# Fitting a minibinder to a bacterial PIN domain

This site on a bacterial PIN domain-containing protein mixes oily side chains with charged groups and exposed loop backbone. A binder has to cover the nonpolar surface while compensating any polar groups that it separates from water. All structures and outcomes here are computed predictions rather than measurements, and real binding may differ.

Target sequence: MVYAVIDTNIFVSAFITKNATASTRRVINSLFAGKIKPLYNDEIIEEYSEVLHRSKFHLADKDIQRLLYFIQINGIDSSRFPYDGDMPDEDDRVFYEVALSEEDSFLVTGNLKHFPKTPKVVTASQMMEILDYGE

Starting minibinder, 72 residues: SREEMIEPLVSLIMNFNGMPKEERKKIRKEFFADWEADGGGDDDGDIEADRYGDDDDELMTPEELRALFRAQ

Structure prediction before any mutation:
């Protein structure tokens, strides 16, 4: 069991990829298998909803709502620990601050340049390595 | 429950798989411009700017996706 904040782009990557063995798809499978406990707050859920409802994605509301419901019922509604550093995209701050609220958690993202360099911030490939060795 | 997520996941993936190639290219440029997927995995090819090699025979069918998620 691993606790993690999941960057919105991990979901988008996992859904858009053509590669059956893509690391982002494996992360999402691990989430739904209960191997990853998602950390979230209202702002994170609102961003998931905003991004996934963009008309260019043509996603059905019922499917989005089921995903968001799963995250909320199986995850942890978390607080934010303040981070005062510069963020290239201010929307990323809440993701990092929620991850900071839990010492033994990760933030899974492909946008490594957007976050401080710390063992807490990991790629999908690194998350799968952690799960494979952590059993 | 995980079983309840199988059909929603298949539907979400199939919607992206059915997207026209030009729309997928726009999303990759917009959404993953700063993506750093060079972590030793093999999923870099789906996110990189080289989209003209996008081959339909690499896509999973709904049945294959269901099998993938049920095996978890």
């Amino acid at each position: 069991m691993v606790y993690a904040v999941i960057d919105t782009n991990i979901f988008v990557s996992a859904f858009i990829t053509k590669n059956a063995t893509a690391s982002t798809r494996r992360v999402i499978n691990s989430l739904f298998a209960g191997k990853i406990k998602p950390l979230y707050n209202d702002e994170i859920i609102e961003e998931y909803s905003e991004v996934l409802h963009r008309s260019k994605f043509h996603l059905a509301d019922k499917d989005i709502q089921r995903l968001l419901y799963f995250i909320q019922i199986n995850g942890i509604d978390s607080s934010r620990f303040p981070y005062d550093g510069d963020m290239p995209d201010e929307d990323d701050r809440v993701f990092y601050e929620v991850a900071l609220s839990e010492e033994d958690s990760f933030l899974v993202t492909g946008n490594l340049k957007h976050f401080p360099k710390t063992p807490k911030v990991v790629t999908a490939s690194q998350m799968m390595e952690i799960l494979d060795y952590g059993e | 429950s995980r079983e309840e997520m199988i059909e929603p996941l298949v539907s979400l993936i199939m919607n992206f798989n059915g997207m026209p190639k030009e729309e997928r290219k726009k999303i990759r440029k917009e959404f993953f411009a700063d993506w750093e997927a060079d972590g030793g995995g093999d999923d870099d090819g789906d996110i990189e700017a080289d989209r003209y090699g996008d081959d339909d025979d690499e896509l999973m069918t709904p049945e294959e996706l269901r099998a993938l998620f049920r095996a978890q």

## 1. D46->E

What does D46->E do in the binder's third helix?

The variant is level with the start by the score and is not kept. Binder D46 hydrogen-bonds to target T17 and rests against T17 and N19, while the longer glutamate finds no lasting partner. Those contacts therefore seem to contribute little.

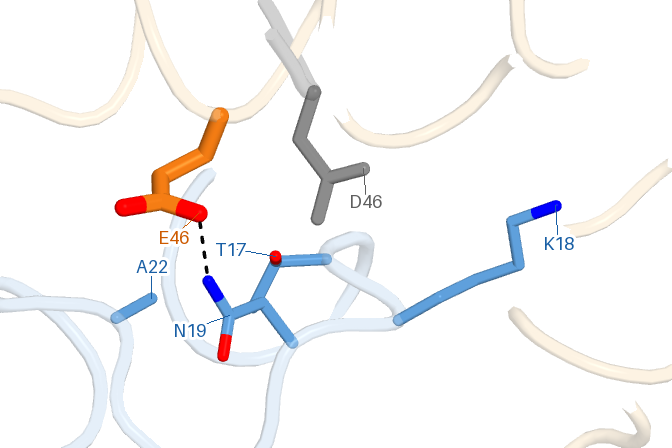
D46->E with target T17, K18, N19 and A22, showing the old side chain in gray, the new one in orange and the target residues in blue. In every panel, a dashed line is a polar contact in that particular model; the description keeps to bonds found in a majority of the models.

## 2. D42->S

How does the start respond to D42->S, which removes a charge from a binder loop?

It is neither a better nor a poorer predicted binder, so D42 stays. Neither side chain holds a steady contact with the target, which probably explains the indifference.

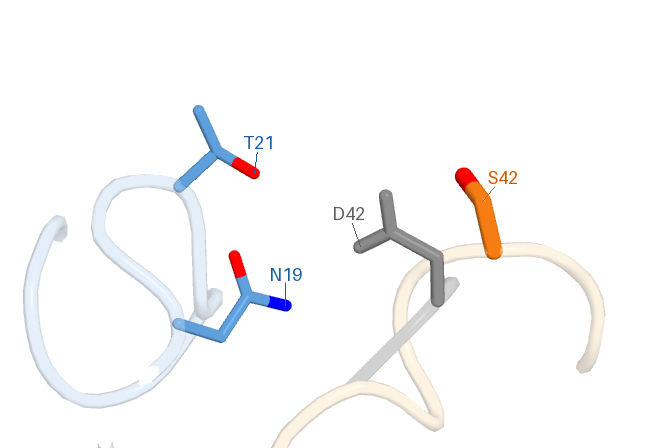
D42->S with target T21 and N19.

## 3. D54->I

What follows when D54->I makes a binder loop position hydrophobic?

The score is about unchanged, and the edit is dropped. Aspartate and isoleucine both merely graze target K18. Elsewhere, binder D42 comes to rest against target S23, without evident benefit.

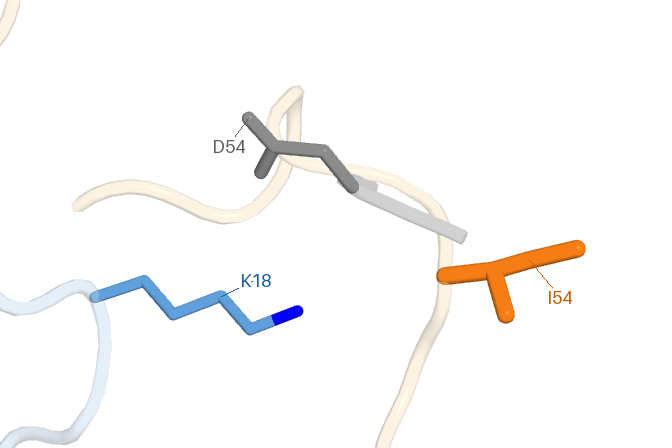
D54->I with target K18, the old binder overlaid on the new pose.

## 4. F16->L

How does F16->L fare in the binder's first helix?

It is comparable to the start by the score and is not adopted. Leucine covers the same target residues as phenylalanine: F15, I16, F57 and L59. Binder N17 also gains hydrogen bonds to the backbone of target F15, I16 and T17. This patch appears to accept a hydrophobic side chain without an aromatic ring.

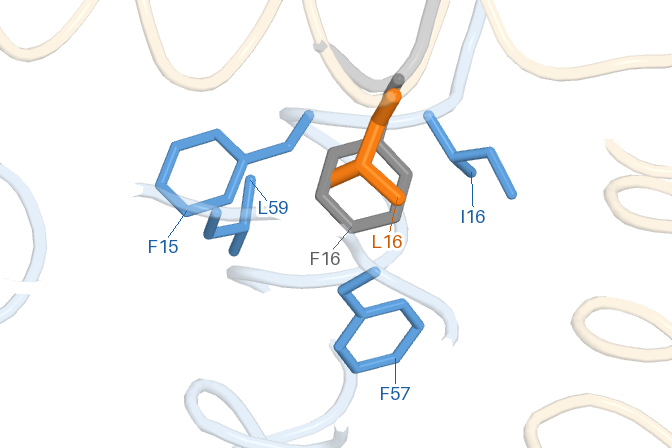
F16->L with target F15, I16, F57 and L59.

## 5. D42->E

What does D42->E, a longer acid in the binder loop, change?

The variant is an equivalent predicted binder, and the start remains the best design so far. Like aspartate and serine, glutamate makes no persistent target contact here.

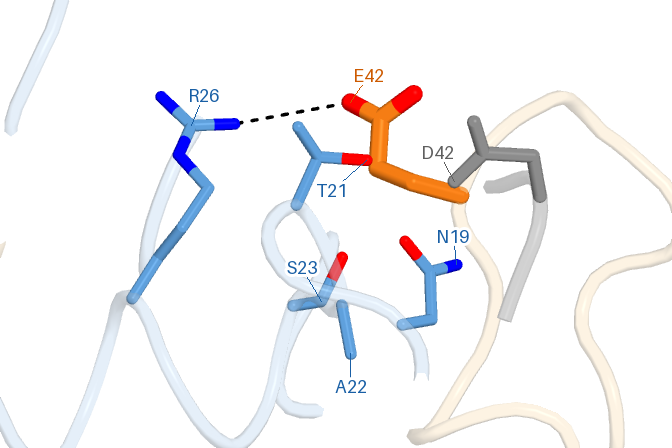
D42->E with target N19, T21, A22, S23 and R26.

## 6. F16->D + E36->H

What comes of F16->D + E36->H, in the binder's first and second helices?

The result is a poorer predicted binder and is set aside. In the start, binder F16 lies against target F15, I16, F57 and L59, while binder E36 forms a salt bridge with target K113 and a backbone hydrogen bond with target G110. The variant cannot be placed reliably. Charge in an oily patch and a lost salt bridge are plausible costs, but neither edit is tested alone.

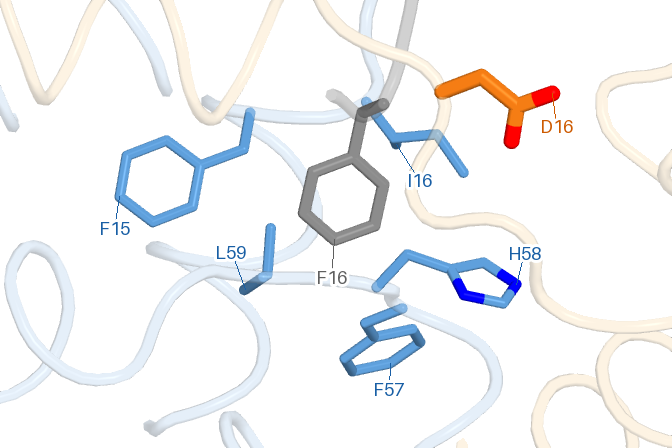
F16->D with target F15, I16, F57, H58 and L59, the variant overlaid on the earlier design's pose.

## 7. F31->H + W35->A

How does the binder take F31->H + W35->A, a turn apart on its second helix?

This variant is inferior by the score, and neither edit is retained. Binder F31 originally meets target N9, V12 and V51, and binder W35 spreads across target N9, I10, S13, T24 and G110. The new pose is uncertain. A more polar ring and a lone methyl group probably cover this surface less well, though their effects cannot be separated.

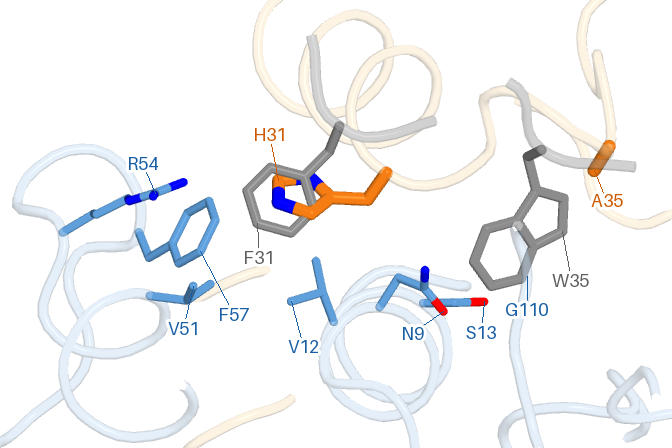
F31->H + W35->A with target N9, V12, S13, V51, R54, F57 and G110.

## 8. I47->S

Where does I47->S, in the binder's third helix, leave the design?

It roughly ties with the start by the score, so I47 stays. Isoleucine only brushes target S13, and serine has no stable contact, suggesting a peripheral position. Binder F32 gains contact with target I16, to no clear advantage.

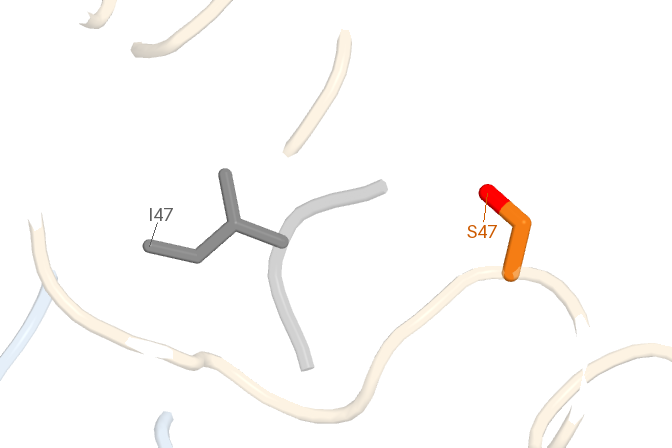
I47->S with the old binder overlaid on the new pose and no target residue near enough to draw.

## 9. L12->K + E36->P

What is the effect of L12->K + E36->P in the binder's first two helices?

The variant is a far poorer predicted binder and is discarded. Beforehand, binder L12 sits against target F15, L59 and D63, and binder E36 engages target G110 and K113. Afterward, no trustworthy pose emerges. Lysine may bury a charge, while proline removes the salt bridge and may distort the helix. Either or both could be responsible.

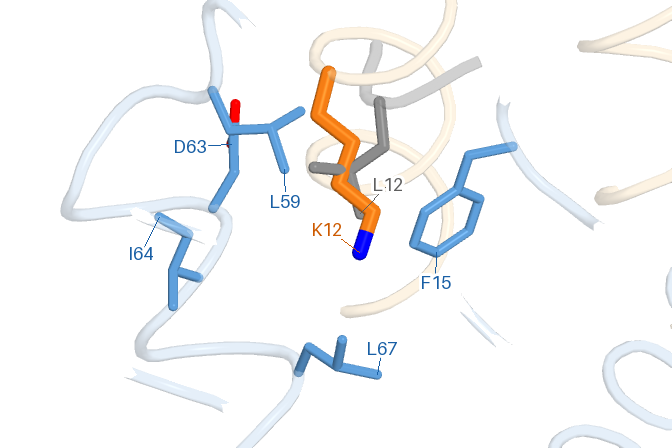
L12->K with target F15, L59, D63, I64 and L67.

## 10. D38->N

What happens when D38->N swaps an acid for an amide in the binder's second helix?

The variant is far superior by the score and becomes the best design so far. Binder D38 has no steady partner. N38 lies against target N111, makes backbone-to-backbone hydrogen bonds with target L112 and K113, and hydrogen-bonds to target H114. The backbone of binder A37 also bonds to target K113, and binder F32 gains target I16 and T17.

A neutral amide is easier to remove from water than a carboxylate and can donate hydrogen bonds, which may let this segment settle against the target loop.

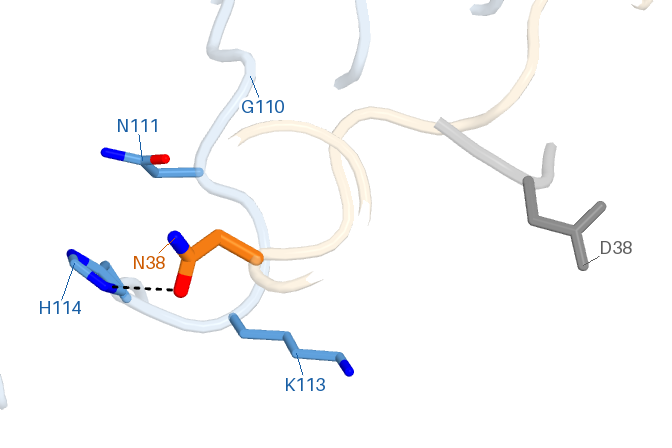
D38->N with target G110, N111, K113 and H114, the old binder overlaid on the new pose.

## 11. D55->A

With N38 in place, how does the binder loop edit D55->A fare?

It makes no appreciable difference to the score and is left out. Alanine gives up a salt bridge to target K18, and binder D50 loses its contacts with target T17 and K18. Water may compete well enough for these polar groups that little is lost.

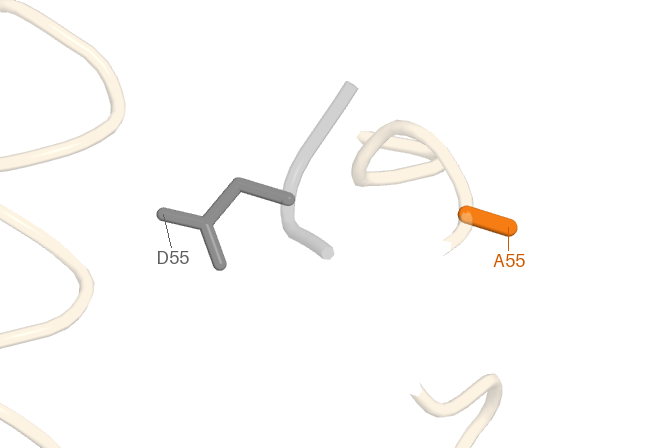
D55->A with the old binder overlaid on the new pose and no target residue within drawing range.

## 12. L9->M + D43->P

What does L9->M + D43->P do, in the binder's first helix and a loop?

The variant is on a par with the best design so far by the score, and neither edit carries forward. Binder M9 keeps target F15 and F32 and adds I28, while binder position 43 trades target S23 for S125. Other contacts appear, including binder L68 with target A20, but extra contacts alone do not ensure a better prediction.

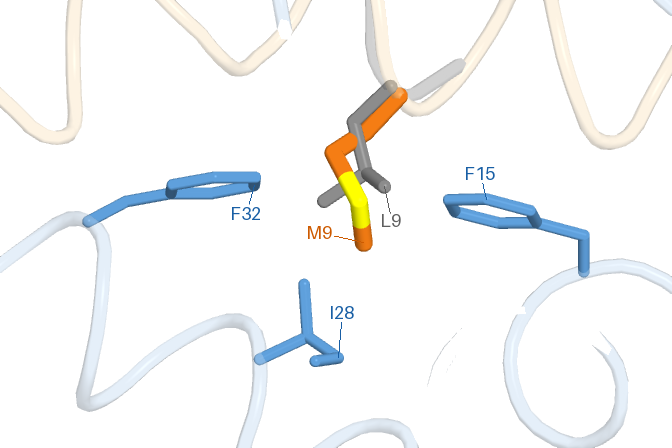
L9->M with target F15, I28 and F32.

## 13. M19->L + L65->Y

How does M19->L + L65->Y, in a binder loop and the fourth helix, compare?

It gives a better predicted binder, and both edits are carried forward. Binder position 19 rests on target H58 before and after, and position 65 still only skims target R25. Elsewhere, binder N38 and L68 gain packing against target H114 and A20, respectively. Binder I13 leaves target F15, and binder D55 and E58 lose their salt bridges to target K18. These mixed changes do not explain the gain, and neither edit can be credited alone.

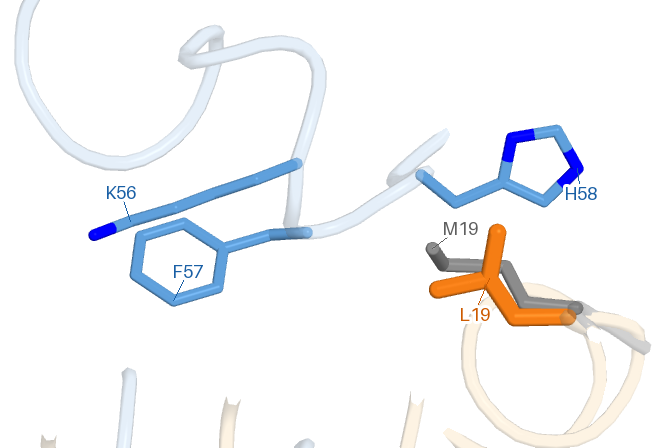
M19->L with target K56, F57 and H58.

## 14. P8->L

What results from P8->L in the binder's first helix?

This variant is superior by the score and takes over as the best design so far. Proline touches only target R66, whereas leucine reaches target F32, D63, R66 and L67. Neighbouring contacts shift: binder N15 leaves target H58 for L59 and a hydrogen bond to D63, while binder R2 and M5 lose target F32 and R66, respectively. Leucine probably fills the space more fully, and its backbone NH may also steady the helix.

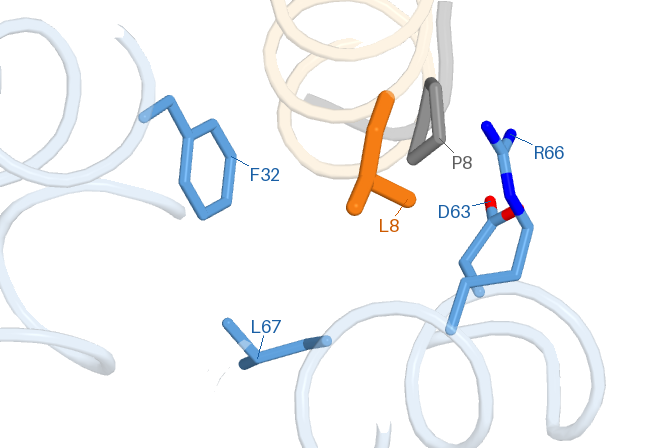
P8->L with target F32, D63, R66 and L67.

## 15. L19->V

How does the design respond to L19->V in the binder loop?

Predicted binding is much the same, so L19 stays. Valine still contacts target H58, and binder M60 gains target A20. A smaller hydrophobic side chain appears sufficient here.

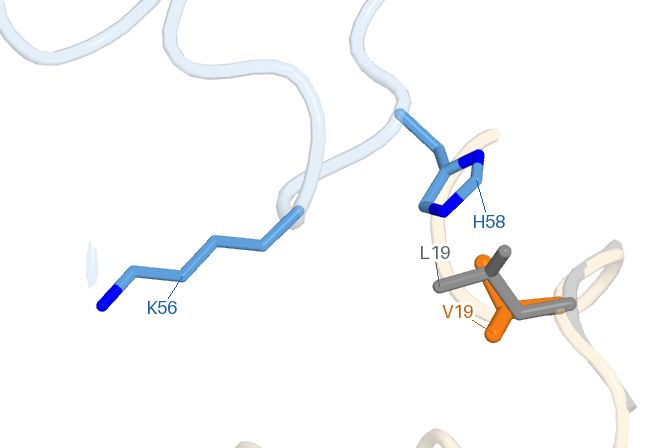
L19->V with target K56 and H58.

## 16. L12->A

What does L12->A do in the binder's first helix?

The variant is inferior by the score and is not kept. Leucine spans target F15 and D63, but alanine reaches only F15. Binder L8 also loses target D63, and binder N15 loses target L59 and its hydrogen bond to D63. Leucine's bulk seems to support its neighbours' contacts as well as its own.

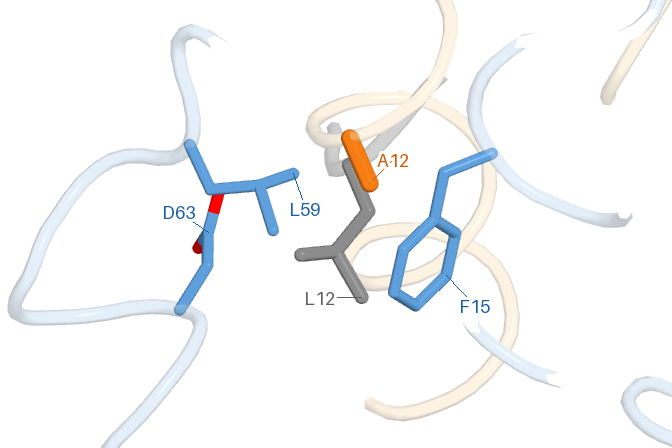
L12->A with target F15, L59 and D63.

## What the target favors

The best design overall carries P8->L + M19->L + D38->N + L65->Y. It is a far better predicted binder than the start, with a confidently modelled interface.

Final sequence: SREEMIELLVSLIMNFNGLPKEERKKIRKEFFADWEANGGGDDDGDIEADRYGDDDDELMTPEEYRALFRAQ

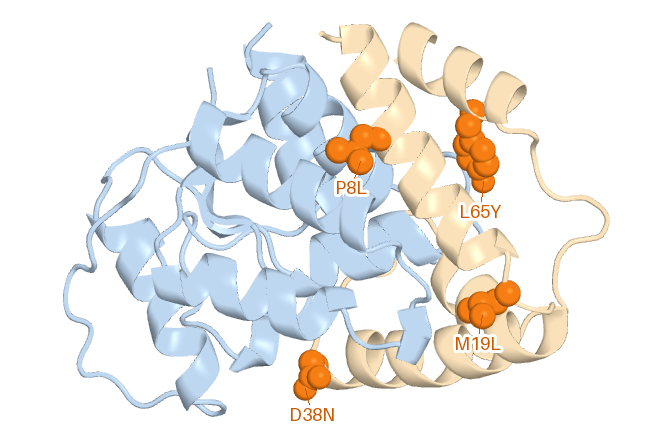
The whole final complex, with the target pale blue, the binder pale orange and the side chains that differ from the start as orange spheres.

The predictions favor a hydrophobic face on the binder's first helix, directed at target F15, I16, F32, F57 and L67. Leucine suits binder positions 8 and 12, and either phenylalanine or leucine serves at 16. Alongside them, binder S11 and N15 hydrogen-bond to target D63.

On the second helix, they favor neutral asparagine over aspartate at binder position 38, against the target loop from N111 to H114. Binder aromatics F31, F32 and W35 cover the surface around target S13, though none is tested alone. Binder L19 and Y65 are favored as a pair, with valine also tolerated at 19. The edits tried at binder positions 42, 46, 47, 54 and 55 matter little.

The predictions argue against shrinking binder L12 to alanine or replacing F31 and W35 together with smaller residues. They also disfavor a charge at binder position 12 or 16 combined with the loss of E36, although the share of each edit remains unknown.